Shaping an antibody interface against Brassica BSK

Our starting design is an antibody Fv that sits against a largely helical stretch of the Brassica serine/threonine-protein kinase BSK. Everything said here about structures and binding comes from computational prediction, with nothing measured.

Target: MNLCRRKNKSTDSFEEWMEEVKDIQEVRKHGDQAFLEQDFETAIHCYSQFIDSRRTVYPSVYARRSLCYLFCNQPDRALYDGMIAQEVFPDWPTAFYLQSVALYIQIKYDHLILLIL

Starting design: VH: DVQLQESGPSLVKPSQTLSLTCSVTGDSISRYHWSWIRKFPGNRLEYMGYVLNVGYSGYNPSLKSRISITRDTSKNQYYLDLNSVTTEDTATYYCANLMLFYWGQGTLVTVSA VL: DIVLTQSPATLSVTPGNSVSLSCRASQSIGYNLHWYQQKSHESPRLLIKYASRLESGIPSRFRGRGRGTRFRLSINSVETEDFGMYFCQQFKQLPFTFGGGTKLEIK

Backbone model:
């Protein structure tokens, strides 16, 4: 057994873990900045990276990505994110609102397609 | 403590509609999304679809033309209707919330002449 | 749809020995995977959520790990109560999907 090697690996693993956490926090921060600048495509990318790196649901991030999807005319994806946010935070009016707006857009889009066809 | 209980017929004839009820106690169904899952005799699980807390439903594409999932918030129940069943629809049917990990006990439905 | 492939389909083990079950996803799902146990005539029982978080009340001999496309469930020192079916389930996107299952049986 190599105790020095295990400590070095553990220390390196801890530093890697801290840097990963810092990197993920910067991804969230970059997403929030892109959101404020109305660069919703970049914000979606950043929020998706953040979501896929976590072992729990952060409803605020799902809600922000949902809104980004609405601005990018992807109401099906916005609906899913609103659903997830409300499942974790069920009395949150924002999550309910996001789902309702996504459904409204989806219904209008489907209705318009039928009228054209 | 949220509890789910499936109810409905255990035997359905081919070409008929399979109709099941999930009764939920311990919380309001209007707060969450609710699903139906079935387990075939070979132990394969299939996610059938859901009803959203806003009342809209989504379905597995493999079932889309035959399935309806609805709810009645005044009875705290949600429902599965599966049309035009065949013997291949024989399965144990579960109601569930897969995000909060609530499962009913399951009900076996056999489709045979 | 995200396909989950479990292996092996059947795993025979003598109580006291350790086993490892595999679940592979057709695309990256991050940590969005749950493990269930199902015994005959029972509903599925949650064991592990988010790939590695042990559910309250589940014995510590169960351990999950993995991220992305490759996941494993380990059972150290299998007990007679552990025999049954084991399923992985993804919740990255709808429709949610399940693996084909691994049957853990007595050798």
């Amino acid at each position: 057994m190599n105790l020095c090697r295990r400590k070095n690996k553990s220390t390196d693993s801890f530093e890697e873990w801290m840097e990963e956490v810092k990197d993920i926090q910067e991804v969230r921060k970059h997403g929030d900045q892109a959101f404020l600048e109305q660069d919703f495509e970049t914000a979606i990318h950043c929020y998706s990276q953040f979501i896929d790196s976590r072992r729990t649901v952060y409803p605020s991030v799902y809600a922000r990505r949902s809104l980004c999807y609405l601005f990018c005319n992807q109401p099906d994806r916005a609906l899913y994110d609103g659903m997830i946010a409300q499942e974790v935070f069920p009395d949150w009016p924002t999550a309910f609102y996001l789902q309702s707006v996504a459904l409204y857009i989806q219904i209008k889009y489907d209705h318009l397609i039928l009228l054209i066809l | 403590d949220v509890q789910l209980q499936e109810s409905g017929p255990s035997l359905v004839k081919p070409s008929q509609t399979l109709s099941l009820t999930c009764s939920v106690t311990g919380d309001s169904i209007s707060r969450y999304h609710w699903s139906w899952i079935r387990k075939f005799p070979g132990n394969r699980l299939e996610y059938m679809g859901y009803v959203l807390n806003v009342g809209y439903s989504g379905y597995n594409p493999s079932l889309k033309s035959r399935i309806s999932i609805t709810r009645d918030t005044s009875k705290n129940q949600y429902y599965l209707d599966l049309n035009s069943v065949t013997t291949e629809d024989t399965a144990t049917y579960y109601c569930a919330n897969l995000m909060l990990f609530y499962w009913g006990q399951g009900t076996l439905v056999t489709v045979s002449a | 749809d995200i396909v989950l492939t479990q292996s092996p389909a059947t795993l025979s083990v003598t109580p006291g020995n350790s086993v490892s079950l595999s679940c592979r996803a057709s695309q990256s799902i991050g940590y969005n995977l749950h493990w269930y146990q199902q015994k005959s005539h029972e509903s599925p029982r949650l064991l592990i959520k988010y790939a590695s978080r042990l559910e309250s009340g589940i014995p510590s001999r169960f351990r999950g790990r993995g991220r992305g496309t490759r996941f494993r469930l380990s059972i150290n020192s299998v007990e007679t109560e552990d025999f049954g079916m084991y399923f992985c389930q993804q919740f990255k996107q709808l429709p949610f999907t399940f693996g084909g299952g691994t049957k853990l049986e007595i050798k």

HC and LC mark the antibody's heavy and light chains, each numbered sequentially; residues without either label are the target's. The HC loops cover the helix bearing Met83, Gln86 and Glu87, while HC Arg31 forms a salt bridge with Asp91 in the loop beyond. The LC meets Tyr80 and a polar patch running from Asp52 to Arg55.

1. We begin with HC Arg31Thr and LC Gly30Asn, which underperform the starting design in silico by a wide margin. No reliable pose emerges, so we can only reason from the old contacts. HC Arg31, in CDR-H1, lies against Pro90 and pairs with Asp91, a salt bridge that short, neutral threonine cannot make. LC Gly30 only grazes Asp52. Either substitution could be responsible, and neither is kept.

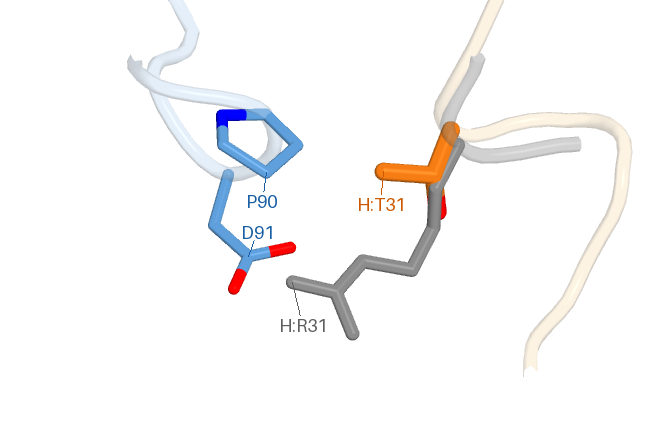
HC Arg31Thr is laid onto the earlier pose near Pro90 and Asp91, with the old side chain gray, the new one orange and target residues blue. Here and below, any dashes link polar atoms that lie close in one sampled model; the text goes by what most predictions agree on, which may be fewer bonds.

2. With LC Asn32Gln and LC Lys92Arg, the variant outperforms the starting design in silico. In CDR-L1, asparagine hardly reaches Asp52, whereas the longer glutamine hydrogen-bonds to Tyr62. In CDR-L3, arginine preserves the salt bridge to Asp52, though it approaches the like-charged Arg65. The added hydrogen bond plausibly helps, and this pair becomes the current lead.

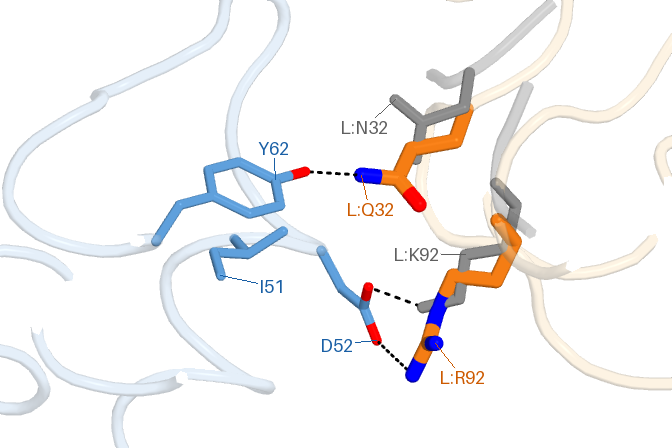
LC Asn32Gln and LC Lys92Arg are shown with Ile51, Asp52 and Tyr62.

3. Next come HC His33Asn and HC Leu98Phe, which together outperform the current lead in silico. Histidine rests on Met83 and hydrogen-bonds to Glu87; asparagine bonds to Gln86 instead. In CDR-H3, leucine has no steady contact, but phenylalanine lies against Tyr80, Met83 and Glu87. HC Tyr50 also gains Met83, while HC Tyr32 and HC Leu52 lose contacts. Broader coverage of the helix may outweigh those losses. Both substitutions carry forward.

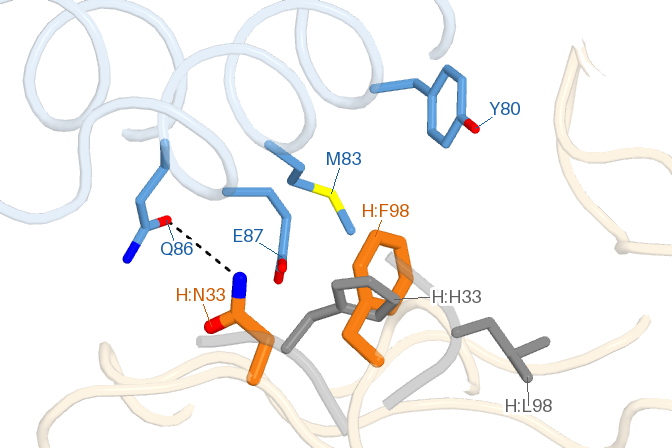
HC His33Asn and HC Leu98Phe appear beside Tyr80, Met83, Gln86 and Glu87.

4. This trial pairs HC Tyr50Arg with LC Arg53Met and underperforms in silico. HC Arg50 still touches Met83, but sets a charge beside a nonpolar side chain. In CDR-L2, methionine stays against Arg55 yet cannot supply arginine's hydrogen bond to its backbone. Both changes look like poorer chemical matches, and the current lead stands.

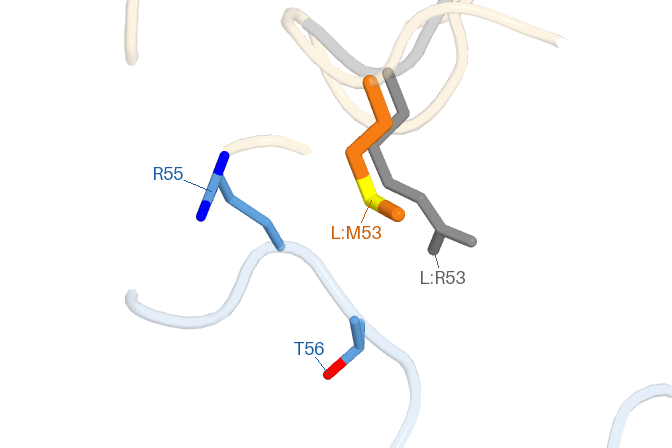
LC Arg53Met is drawn with Arg55 and Thr56.

5. Combining HC Tyr56Arg and LC Arg92Ser gives a design that underperforms in silico. In CDR-H2, arginine keeps tyrosine's contact with Leu103 and adds Ile107, although both are hydrophobic partners for a charged residue. Serine merely brushes Tyr80 and gives up the Asp52 salt bridge. Any relief from repulsion by Arg65 is apparently not enough, so we set the pair aside.

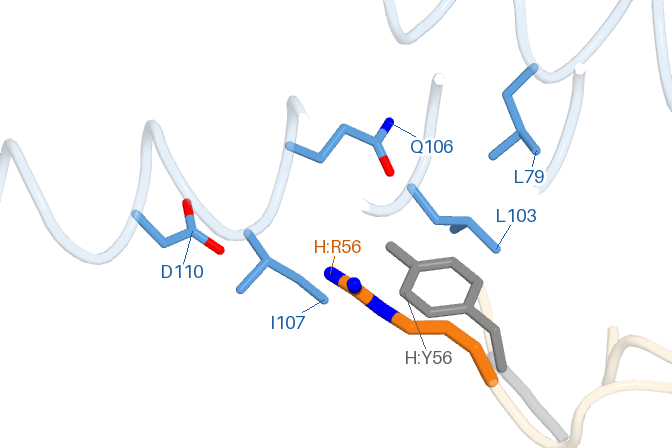
HC Tyr56Arg is shown among target residues including Leu79, Leu103 and Ile107.

6. Now take HC Phe98Leu with LC Tyr31Val: in silico, the pair underperforms the current lead badly. Leucine loses the ring's hold on Tyr80, Met83 and Glu87. LC Tyr31 spreads across Ser53, Arg54 and Arg55, while valine leaves only a hydrogen bond between its backbone and that of Asp52. Losing aromatic surface on both chains probably explains the drop, and both rings stay.

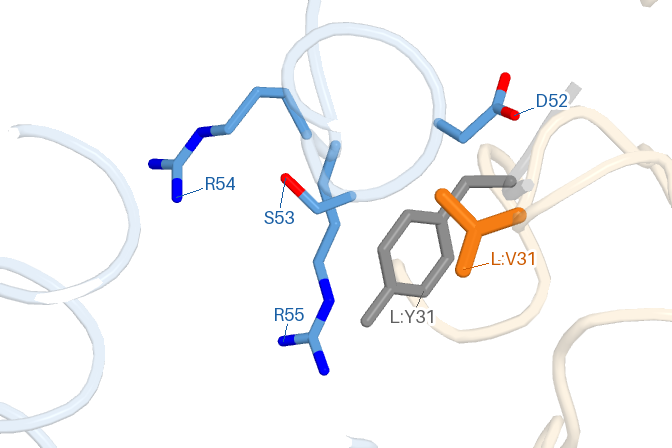
LC Tyr31Val appears with Asp52, Ser53, Arg54 and Arg55.

7. HC Leu52Ala and HC Phe101Glu together outperform the current lead in silico. Alanine retains little of leucine's contact with Met83, and HC position 101 has no steady contact before or after. The gains lie elsewhere: HC Tyr56 settles against Leu79 and Met83, and HC Asn33 hydrogen-bonds to Glu87. Perhaps the smaller residue makes room for its neighbors. We adopt both substitutions.

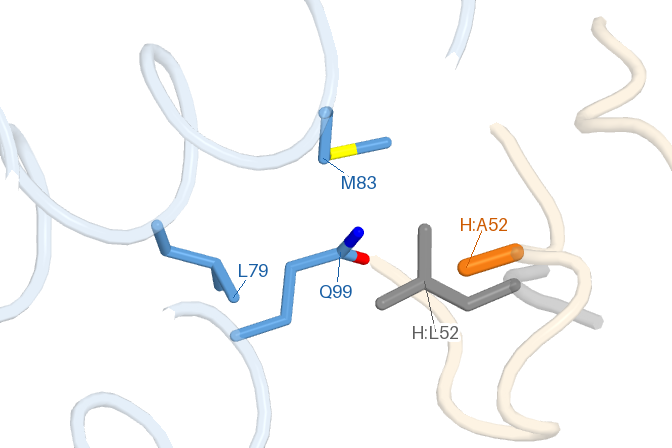
HC Leu52Ala is drawn near Leu79, Met83 and Gln99.

8. With HC Ala52Pro and LC Gly30Tyr, the design heavily underperforms in silico. Proline makes fuller contact with Met83, and tyrosine with Asp52. However, HC Tyr56 loses Met83 and its hydrogen bond to Gln99, and HC Asn33 loses Glu87. New hydrogen bonds form elsewhere, but replacing glycine and introducing proline both restrict the backbone, which may distort these loops. The current lead is unchanged.

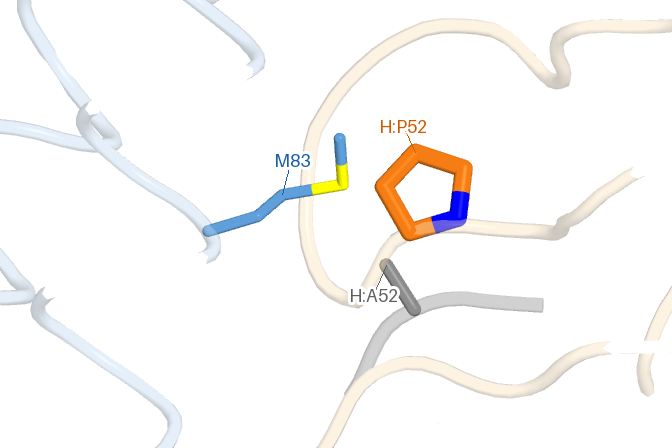
HC Ala52Pro is shown beside Met83.

9. Here we make HC Asn53Gly and LC Tyr50Pro, and the result outperforms the current lead in silico. Glycine gives up asparagine's contact with Phe96, and proline keeps Arg55 but loses Thr56. Hydrogen bonds from HC Asn33 to Glu87 and from LC Tyr31 to Arg55 also disappear. The contacts do not explain the improvement, though loop shape might. This variant becomes the current lead.

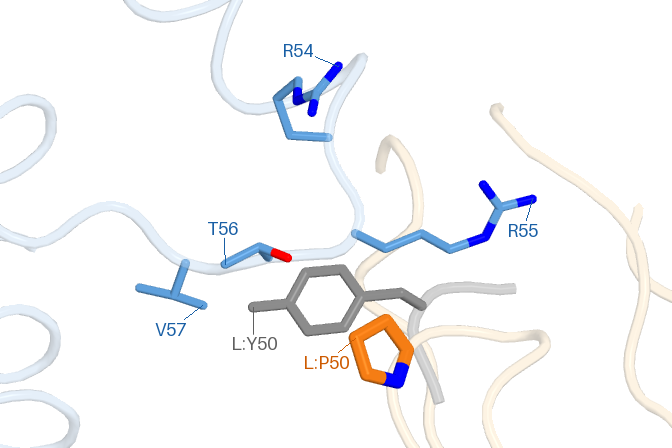
LC Tyr50Pro appears with Arg54, Arg55, Thr56 and Val57.

10. HC Asn33Lys plus LC Arg92His underperforms severely in silico, with no dependable pose to inspect. In the current lead, HC Asn33 touches Met83 and hydrogen-bonds to Gln86, a setting that may not accommodate a long, charged lysine. Histidine, shorter than arginine and mostly neutral, is unlikely to sustain the Asp52 salt bridge. We keep neither.

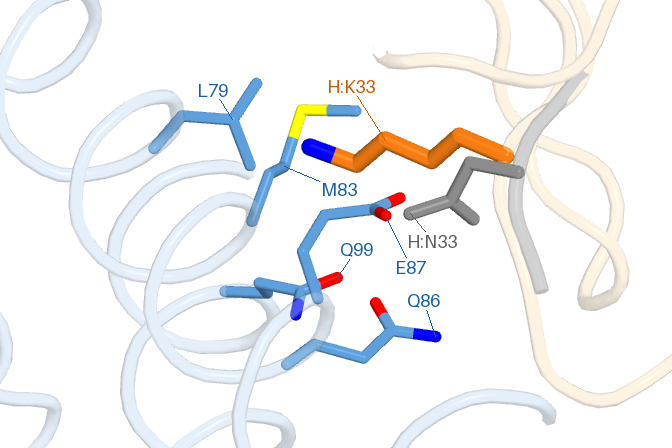
HC Asn33Lys is laid onto the earlier pose near Met83, Gln86 and Glu87.

11. Both substitutions now fall on one chain, LC Gly30Lys and LC Pro50Gln, and they underperform in silico. Lysine leans against Asp52 without forming a salt bridge, and glutamine touches Arg55 as proline does. Despite gains elsewhere, LC Tyr31 loses Arg54 and LC Gln32 loses its hydrogen bond to Tyr62. That suggests a disturbed CDR-L1, and the current lead holds.

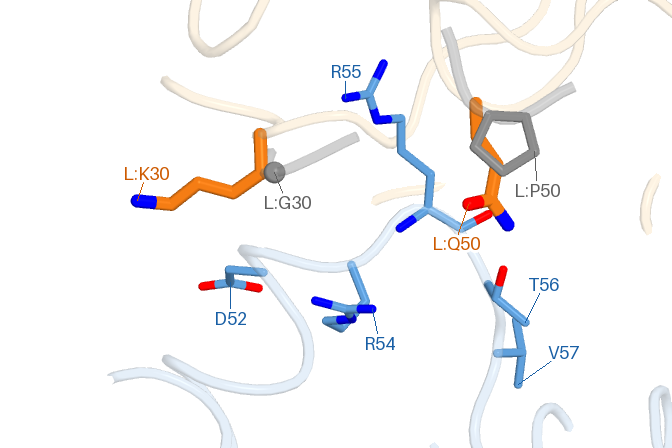
LC Gly30Lys and LC Pro50Gln are shown with Asp52, Arg54, Arg55 and Thr56.

12. Turning to HC Val54Met and HC Met99Tyr, we get a variant that underperforms in silico. Methionine in CDR-H2 trades valine's contact with Leu115 for Phe96 and Gln99. Tyrosine in CDR-H3 meets Ile84 and Glu87, just as the old methionine does. The contacts offer no clear cause, although a rigid ring may fit less well than a flexible chain. Both are dropped.

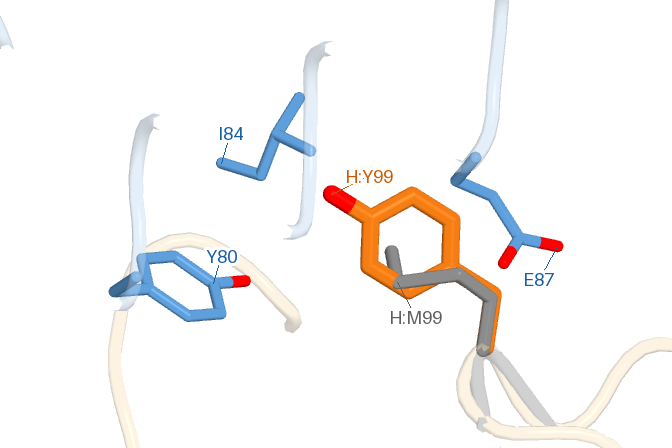
HC Met99Tyr is drawn with Tyr80, Ile84 and Glu87.

13. HC Phe98Leu returns, this time with LC Phe91Leu, and the design underperforms in silico by a large margin. HC Leu98 reaches Met83 and Glu87 but loses Tyr80. LC Leu91 keeps the backbone hydrogen bond to Tyr80, which needs no particular side chain. Aromatic bulk around Tyr80 appears valuable, though we cannot separate the two effects. The current lead keeps its phenylalanines.

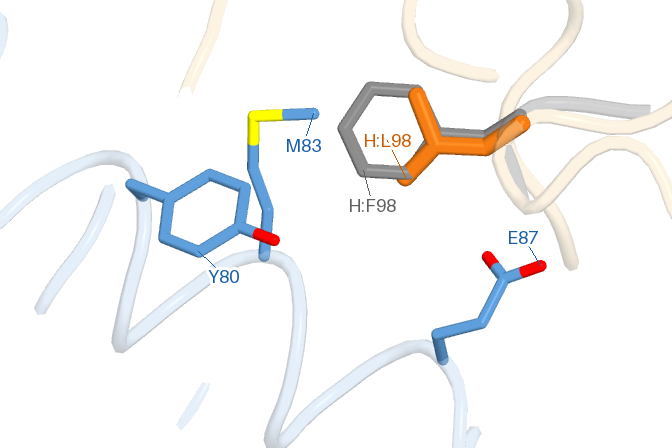
HC Phe98Leu appears beside Tyr80, Met83 and Glu87.

14. When we introduce HC Asn33Asp and LC Gly30Met, the variant greatly underperforms in silico, and its placement is uncertain. Aspartate resembles asparagine in shape, but cannot donate a side-chain hydrogen bond to Gln86 and would bring negative charge near Glu87. Methionine adds bulk where glycine just skims Asp52. Either could upset the fit, and neither carries forward.

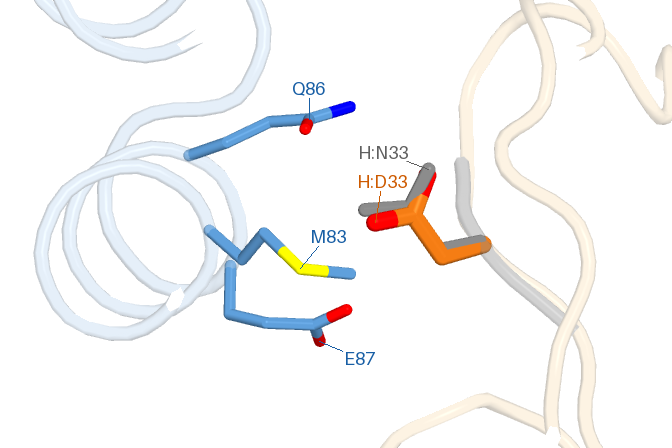
HC Asn33Asp is laid onto the earlier pose with Met83, Gln86 and Glu87.

15. HC Phe98Trp and LC Phe91Trp roughly match the current lead in silico. HC Trp98 keeps phenylalanine's contacts and adds Ile84. LC Trp91 retains the backbone bond to Tyr80 and reaches Val57 and Ile84. Meanwhile HC Tyr56 loses Met83, and HC Glu101 approaches the like-charged Glu87, possibly cancelling the gains. The larger rings seem tolerated, but the current lead stays.

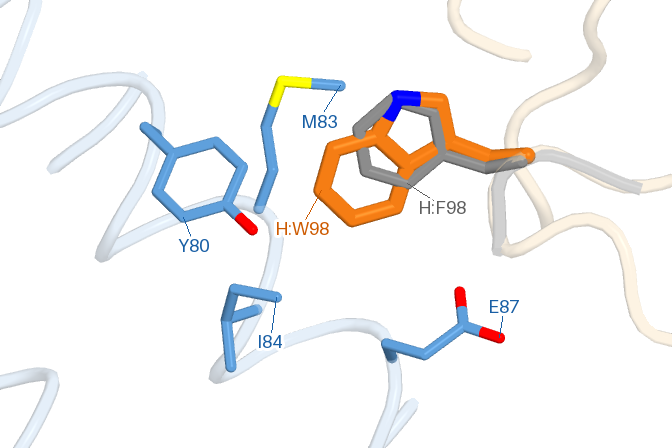
HC Phe98Trp is shown with Tyr80, Met83, Ile84 and Glu87.

16. HC Arg31Ser with HC Met99Phe underperforms the current lead in silico. Serine forfeits the Asp91 salt bridge and the backbone hydrogen bond to Gln86. Phenylalanine adds Tyr80 to methionine's contacts with Ile84 and Glu87, but neighboring HC Phe98 loses Glu87 and HC Tyr56 loses Met83. The missing charge pair and a crowded CDR-H3 are both plausible causes, and we retain neither substitution.

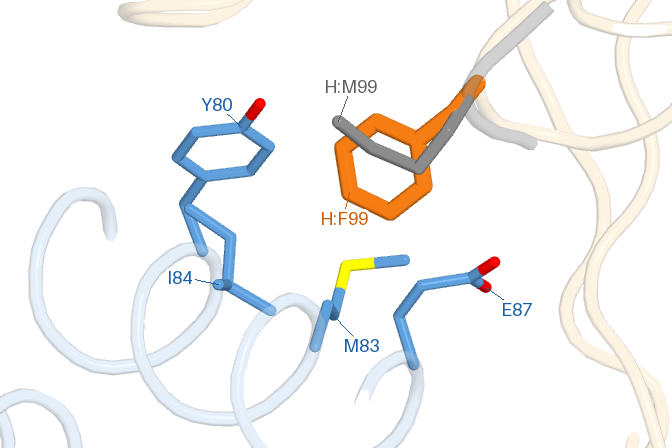
HC Met99Phe is drawn with Tyr80, Met83, Ile84 and Glu87.

The best design overall is therefore the one from trial 9, which far outperforms the start in silico and has a confidently predicted interface. It carries HC His33Asn, HC Leu52Ala, HC Asn53Gly, HC Leu98Phe and HC Phe101Glu, along with LC Asn32Gln, LC Tyr50Pro and LC Lys92Arg.

Final design: VH: DVQLQESGPSLVKPSQTLSLTCSVTGDSISRYNWSWIRKFPGNRLEYMGYVAGVGYSGYNPSLKSRISITRDTSKNQYYLDLNSVTTEDTATYYCANFMLEYWGQGTLVTVSA VL: DIVLTQSPATLSVTPGNSVSLSCRASQSIGYQLHWYQQKSHESPRLLIKPASRLESGIPSRFRGRGRGTRFRLSINSVETEDFGMYFCQQFRQLPFTFGGGTKLEIK

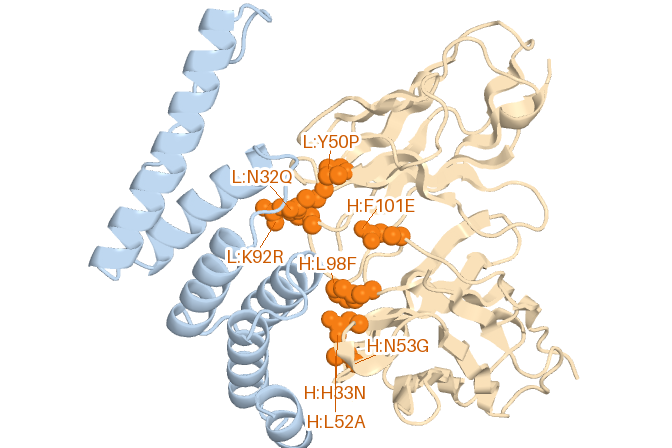
The whole final complex shows the target in pale blue, the binder in pale orange and side chains that differ from the start as orange spheres.

So what does this target want? Because substitutions come in pairs, preferences at single positions remain inferences. At the center, the predictions favor aromatic and nonpolar cover over Tyr80, Met83 and Ile84: rings at HC 98 and LC 91, and flexible methionine at HC 99. Beside them, HC Tyr50 meets Met83 and HC Tyr56 extends to Leu79 and Leu103, with a small residue at HC 52.

Around that center, the predictions favor matched polar partners: HC Arg31 for Asp91, a long positive side chain at LC 92 for Asp52, neutral HC Asn33 for Gln86, and LC Gln32 for Tyr62. LC Tyr31 covers the stretch from Ser53 to Arg55.

They argue against charge at HC 33, shrinking the central rings, giving up the arginines' salt bridges, or replacing LC Gly30. Extra contact alone does not secure better predicted binding here, so check what each substitution does to its neighbors.